# Tuning a nanobody against a colicin

The target is a protein annotated as a colicin, from bacteria of the phylum Pseudomonadota. The sequence used here may be just one domain of it.

Target sequence: MIFVTGLPDWLVACFRIALLGEIYQNIRAIAVGYSEGSELLIRYYLDREPTDFDRESAEIVITNLEAAITEVRLSKVDVECIYTSDLQRDLPPLSGFIYARREIS

The binder is a 119-residue nanobody with this starting sequence: EVQLVESGGGLVQPGGSLRLSCAASGFSLNPWAMSWVRQAPGKGLEWVSYISASGSTTNYADSVKGRFTISRDNSKNTLYLQMNSLRAEDTASYYCARLTYNYDTYDVWGQGTLVTVSS

Predicted starting complex, target first:
Amino acid sequence: MIFVTGLPDWLVACFRIALLGEIYQNIRAIAVGYSEGSELLIRYYLDREPTDFDRESAEIVITNLEAAITEVRLSKVDVECIYTSDLQRDLPPLSGFIYARREIS
Amino acid sequence: EVQLVESGGGLVQPGGSLRLSCAASGFSLNPWAMSWVRQAPGKGLEWVSYISASGSTTNYADSVKGRFTISRDNSKNTLYLQMNSLRAEDTASYYCARLTYNYDTYDVWGQGTLVTVSS
């Protein structure tokens, strides 16, 4: 899959709904890759090694997202949780970030 | 500077095993998807294996499936390829390569490590 540059407005709106109540302190940023084939990769950048809690939290967001989407039928949805200490500006954005924690550095 | 350096190649008999390493410097490996790509003498490039940034997804070319295992250790900033049951047709220079963030191409390549499988 090759990700488009930028996220469609309808997808951003769906993520806004899907993420309500689902952001927690360890999430540094969430990047989304979206392809012309309607494939989706949701990537969590975390400030700690991923645990089962982090993976389960991401699955809840997928469930919320799928309930909100009416525009297309997604062909594939993947999740990655990644621990990183890299500067936020250096994190790969895929098609774009949908959440970024305020970080003072 | 951003750099990938492969090691672990050498001469091995058919049926043998080797473990290749790819050390990254100048950047953290952990947010990047990676591949191994090989080039047999006088031939074009052949994709071998892929691993996602988290390591949760791996893919293999049919020619190596079941014999090769890609892995990563982000704490050592290193990518690995375990090669078992080696055959003469596996003889090639092996390169590690970093996918761009939109997965359309590779933007960082190692210089390669030679694997020769011969009796």

The site combines strand residues of the target, including R43, E80, I82 and Y83, with loop residues such as M1 to F3, D86 and P92 to L94. At the start, the nanobody's CDR1 loop reaches R43, I82, Y83, D86 and P92, its CDR2 gathers around E80, and its CDR3 touches I2, F3, R43 and P92 to L94. Numbering runs sequentially along each chain and follows no antibody scheme.

The structures and binding effects described here are all computed predictions, not experimental findings.

Round 1. With W32I in CDR1, the binder is predicted to fall far behind the starting design. The tryptophan rests against target P92, whereas the isoleucine variant has no reliable modelled position on the target. Aromatic rings stack well on proline, and a smaller, branched side chain probably cannot supply that flat surface.

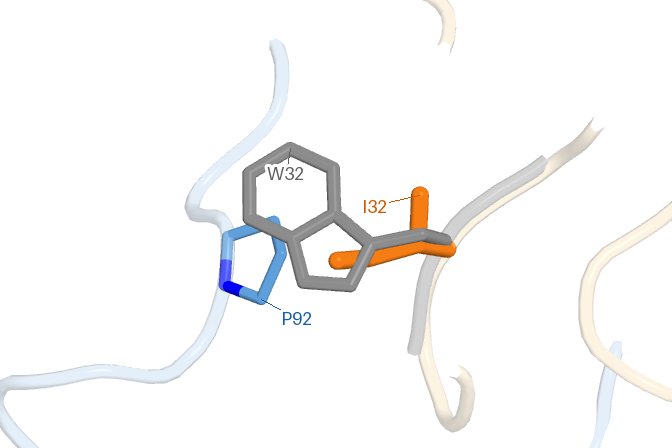
W32I laid onto the earlier design's pose, with the old side chain in gray, the new one in orange and target P92 in blue. Dashes in these pictures mark polar contacts in a single prediction; only those that persist from model to model count as bonds in the text.

Round 2. Bearing S54Q in CDR2, the nanobody is expected to bind much less strongly. The serine sits against target E80 and hydrogen-bonds to it through both backbone and side chain. The variant cannot be placed with confidence, so it is only a guess that glutamine is too long for this spot.

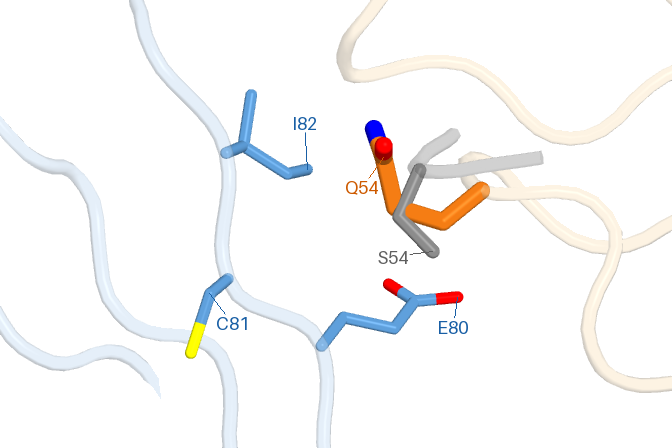
S54Q beside target E80, C81 and I82.

Round 3. With the starting design still the baseline, A53D in CDR2 sharply lowers predicted affinity. The alanine's backbone hydrogen-bonds to target E80, and no dependable complex emerges with aspartate. Extra bulk, a negative charge near the glutamate, or both could be responsible.

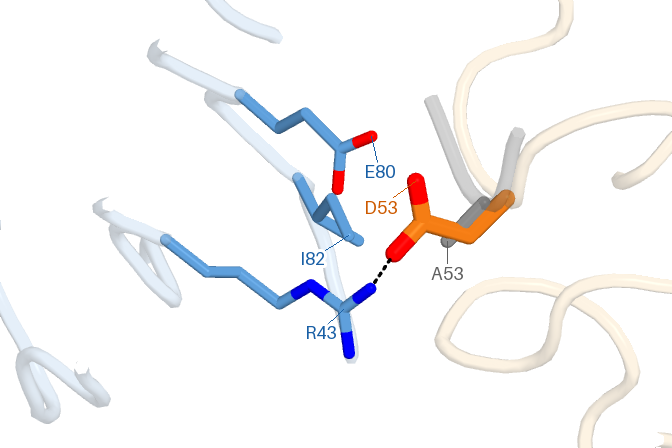
A53D with target R43, E80 and I82.

Round 4. I'd call S28R in CDR1 a predicted loser for binding. The serine hydrogen-bonds to target D86. Arginine might seem a natural partner for that acid, but the variant's placement is uncertain, which suggests that a short hydroxyl fits better than a long, charged side chain.

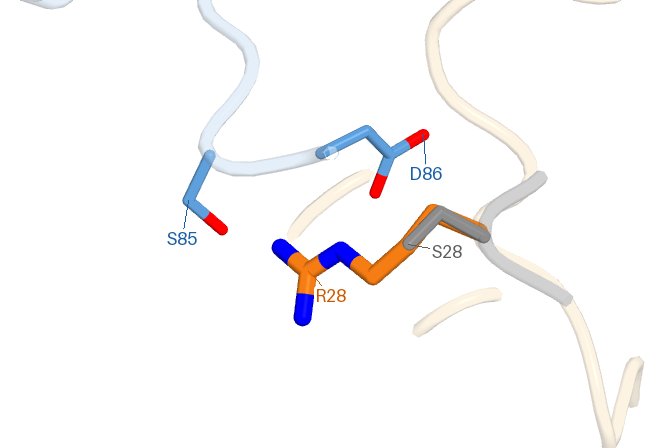
S28R near target S85 and D86.

Round 5. If S52D goes into CDR2, the best design so far is expected to remain the better binder by a wide margin. The serine donates a hydrogen bond to target E80, while the aspartate variant finds no convincing fit. Repulsion between the two acids is a plausible cause.

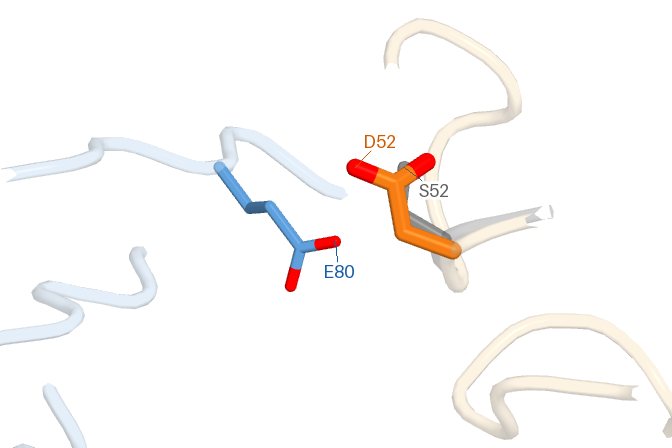
S52D next to target E80.

Round 6. Carrying both N30V in CDR1 and A53K in CDR2, the nanobody is predicted to bind far more weakly. Binder N30 lies against target I82 and hydrogen-bonds to the backbone of Y83, a bond that a valine side chain cannot make. Lysine adds considerable length where A53 meets target E80. The resulting complex is too uncertain to read, and neither substitution can be blamed alone.

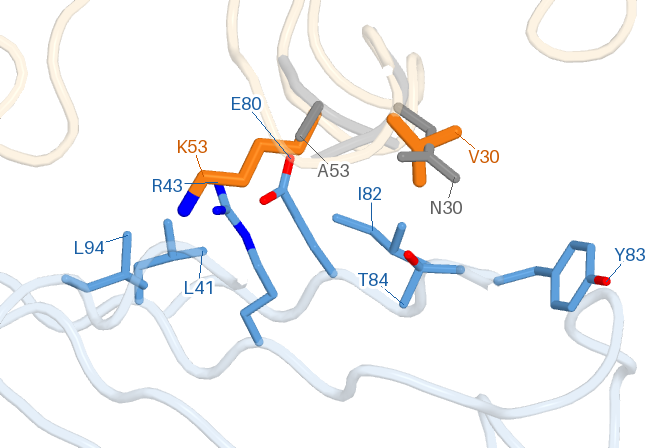
N30V and A53K laid onto the earlier design's pose, with target residues including R43, E80, I82 and Y83.

Round 7. Relative to the starting design, P31A in CDR1 raises computed affinity. Like the proline, alanine touches target P92 and makes a backbone hydrogen bond to R43, so the contacts don't explain the gain. Removing the proline ring may let the loop settle more comfortably. P31A is carried forward.

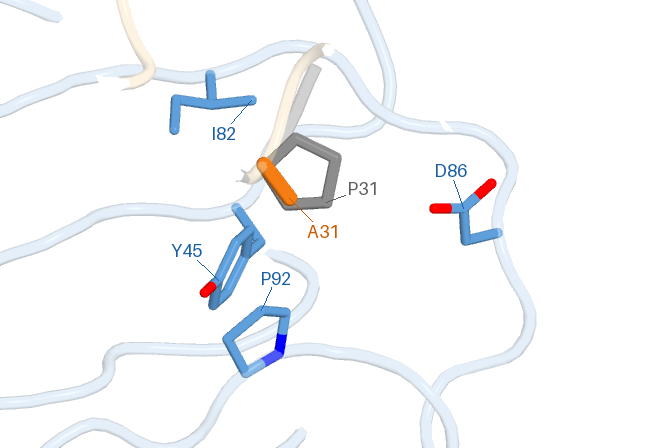
P31A among target Y45, I82, D86 and P92.

Round 8. I'd call the pairing of S54D in CDR2 with T100S in CDR3 a predicted winner. The aspartate still leans on target E80, but it brings a like charge close, and the hydrogen bonds to E80 from binder positions 52, 53 and 54 disappear. Position 100 has no lasting contact with the target before or after. These contacts don't account for the improvement, and this round cannot separate the two substitutions. Both are kept.

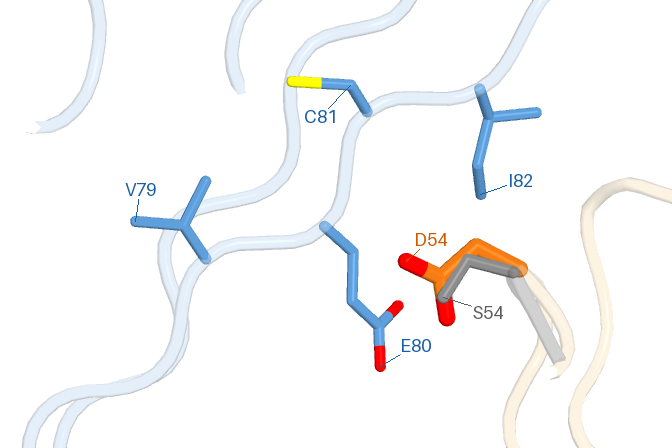
S54D beside target V79, E80, C81 and I82.

Round 9. With W32F in CDR1, the variant is expected to trail the best design so far. Phenylalanine still lies against target P92, but elsewhere binder Y103 loses its hydrogen bond to target R43. Taken with round 1, this suggests that a smaller ring only partly replaces tryptophan, which may also help position CDR3.

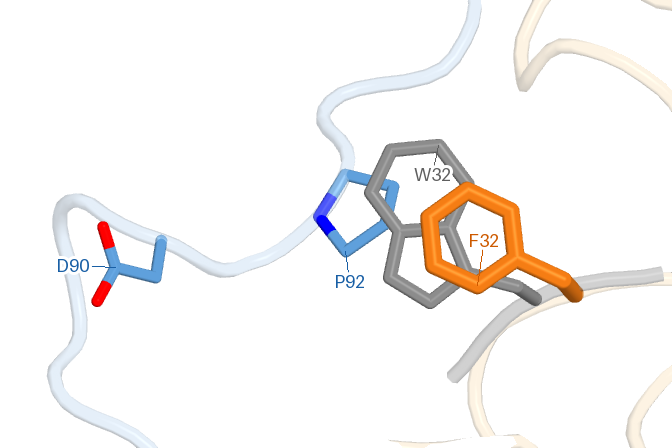
W32F with target D90 and P92.

Round 10. Bearing N30W and A31W in CDR1, the nanobody is modelled as a far weaker binder. The original pair touches target I82 and P92 and hydrogen-bonds to Y83 and R43. With two tryptophans there is no trustworthy arrangement to inspect. Crowding seems likely, though it could come from either one.

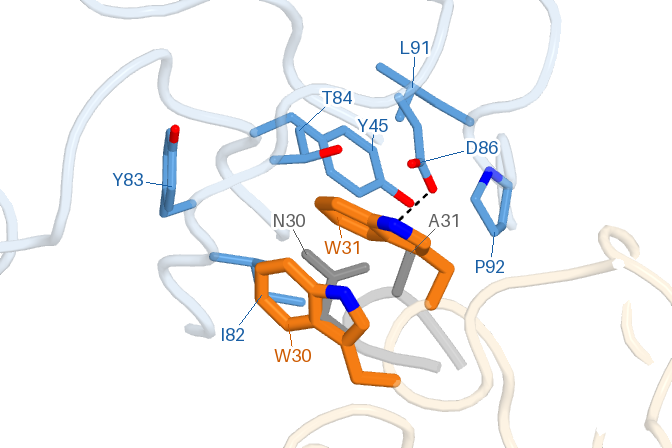
N30W and A31W amid target residues including Y45, I82, Y83 and P92.

Round 11. Against the best design so far, A53P in CDR2 plus Y101W in CDR3 greatly lowers predicted affinity. By now A53 only grazes target R43, E80 and I82, while Y101 spans target P92, P93 and L94. The variant's position on the target is unresolved. Proline may distort CDR2, or tryptophan may be too bulky, and the pair leaves that question open.

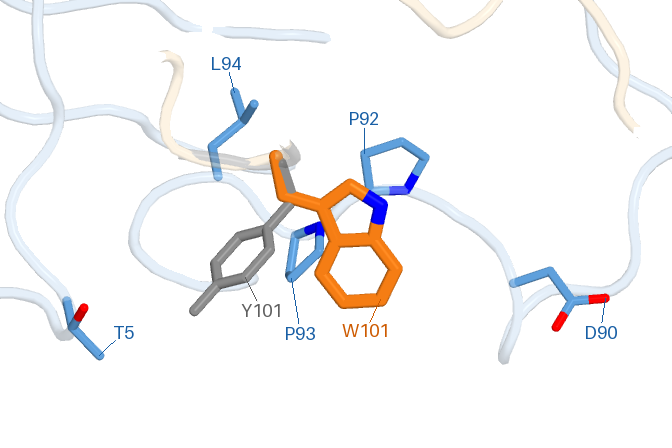
Y101W near target T5, D90 and P92 to L94.

Round 12. I'd count Y101F with D104L, both in CDR3, as a loss for predicted binding. Phenylalanine keeps the tyrosine's contacts with target P92 to L94, and leucine settles against target I2, which the aspartate only brushed in the best design so far. The added packing doesn't explain the result. The missing hydroxyl or the missing charge might matter.

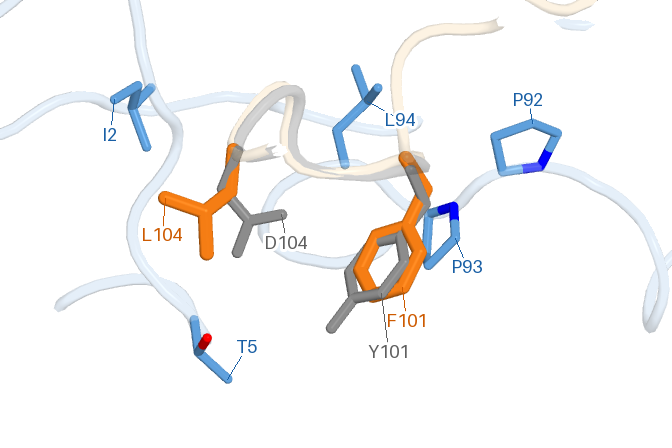
Y101F and D104L with target I2, T5 and P92 to L94.

Round 13. If D54S returns serine to CDR2, the variant is predicted to roughly match the best design so far. The like-charge pairing goes away, and hydrogen bonds to target E80 return from binder S52 and the backbones of residues 53 and 54, without any clear benefit. Because T100S is still present, this points to it as the likely source of the gain in round 8, perhaps through the shape of CDR3. The design keeps D54.

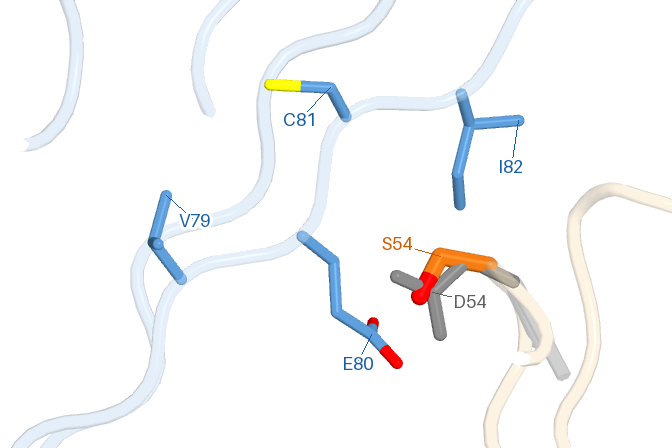
D54S alongside target V79 to I82.

Round 14. With Y101L in CDR3, the nanobody is expected to bind less strongly. Leucine holds on to target P92 and P93 but loses the tyrosine's contact with L94. Reaching L94 may matter more here than simply being hydrophobic.

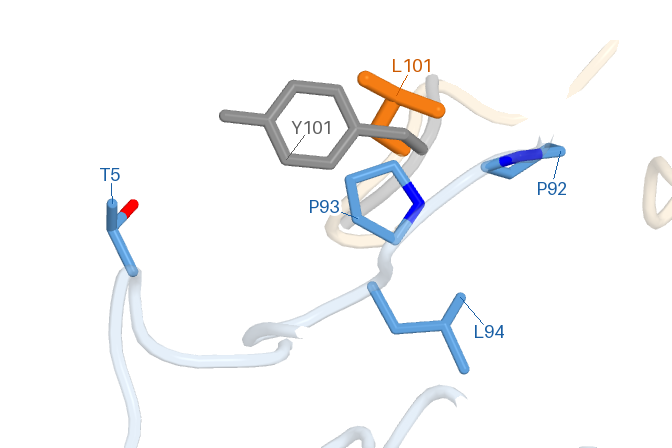
Y101L beside target T5, P92, P93 and L94.

Round 15. Taking the best design so far as the baseline, Y101N in CDR3 raises predicted affinity. Asparagine gives up the contact with target P92, stays against P93 and L94, and adds a hydrogen bond to the backbone of L94. Loops often leave backbone groups exposed, and pairing an amide with one plausibly outweighs losing the ring. Y101N is carried forward.

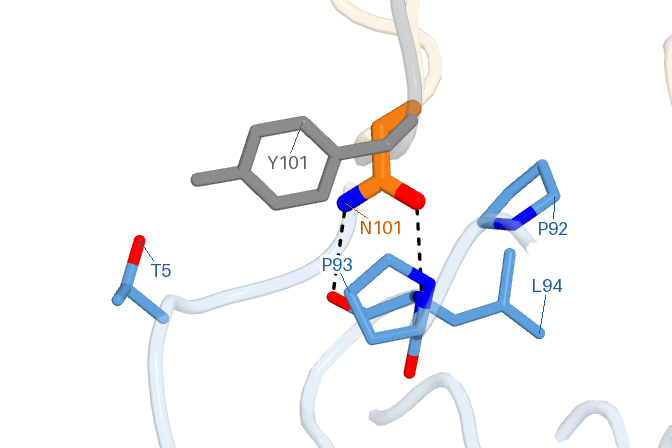
Y101N beside target T5, P92, P93 and L94.

Round 16. I'd call A31S in CDR1 together with Y103E in CDR3 a heavy loser for predicted binding. Serine preserves the alanine's contacts with target R43 and P92. The tyrosine lay against target M1 and F3 and hydrogen-bonded to R43, whereas glutamate merely skims M1, I2 and F3. An acid is a poor match for that greasy stretch, which makes Y103E the likelier cause, although it is not tested alone.

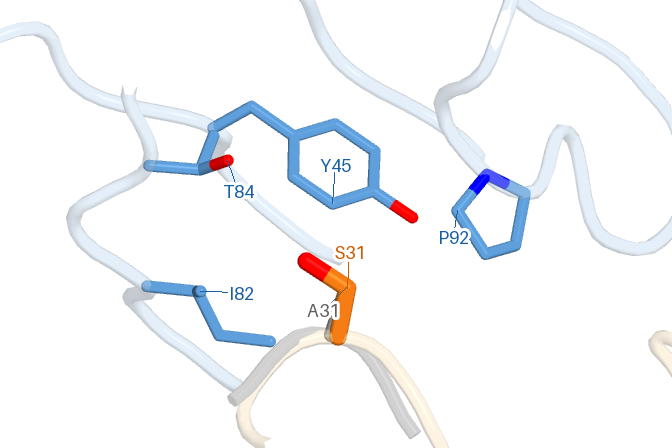
A31S among target Y45, I82, T84 and P92.

Round 17. If S28I in CDR1 and Y103E in CDR3 go in together, the best design so far is predicted to stay far ahead. The substitutions remove the hydroxyl that bonds to target D86 and the tyrosine that engages M1, F3 and R43. No reliable complex is obtained, and the share due to each is unknown.

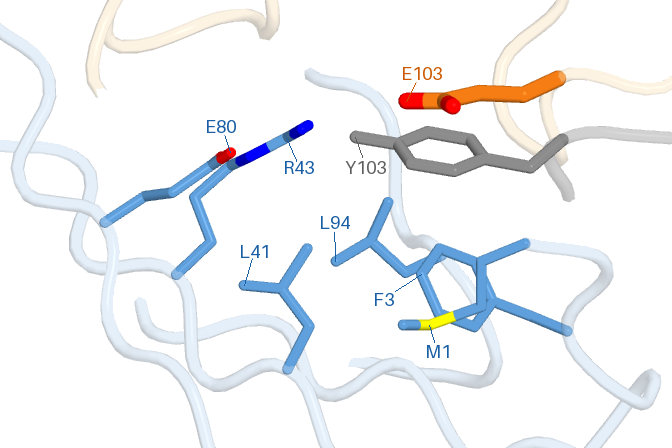
Y103E with target residues including M1, F3 and R43.

The best design overall comes from round 15. It carries P31A, S54D, T100S and Y101N, has a confidently modelled interface, and is predicted to bind far better than the starting nanobody.

Final sequence: EVQLVESGGGLVQPGGSLRLSCAASGFSLNAWAMSWVRQAPGKGLEWVSYISADGSTTNYADSVKGRFTISRDNSKNTLYLQMNSLRAEDTASYYCARLSNNYDTYDVWGQGTLVTVSS

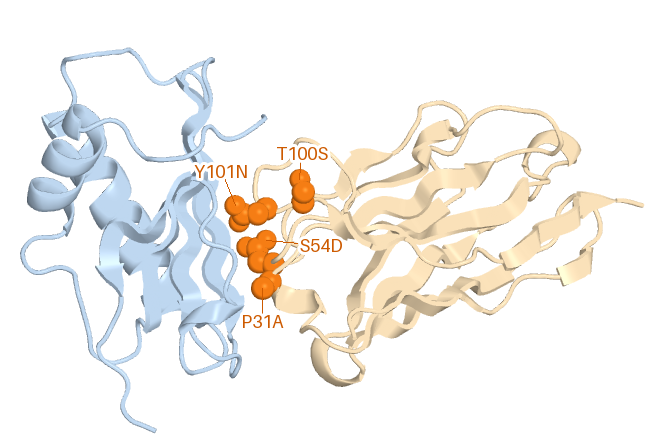
The final complex, with the target in pale blue, the binder in pale orange and the side chains that differ from the start as orange spheres.

So what does this target want from a binder? In CDR1, the predictions favor a short hydrogen-bonding serine at 28 for target D86, alanine over proline at 31, and a broad tryptophan ring at 32 on target P92. Binder N30 supplies an amide for the backbone of target Y83, though it is only ever changed alongside another residue.

In CDR3, they favor asparagine at 101, bonding to the backbone of target L94, and probably tyrosine at 103, linking target M1, F3 and R43. Serine at 100 appears to help indirectly. Binder N102, never varied, pairs backbone to backbone with target F3, and D104 rests on target I2. In CDR2, they favor small side chains around target E80: serine at 52, alanine at 53, and either serine or aspartate at 54.

The predictions argue against acids at binder positions 52 and 53, long side chains at 28 and 54, smaller replacements for W32, and leucine at 101. On the weaker evidence of paired substitutions, they also discourage bulky rings at 30 and 31 and glutamate at 103.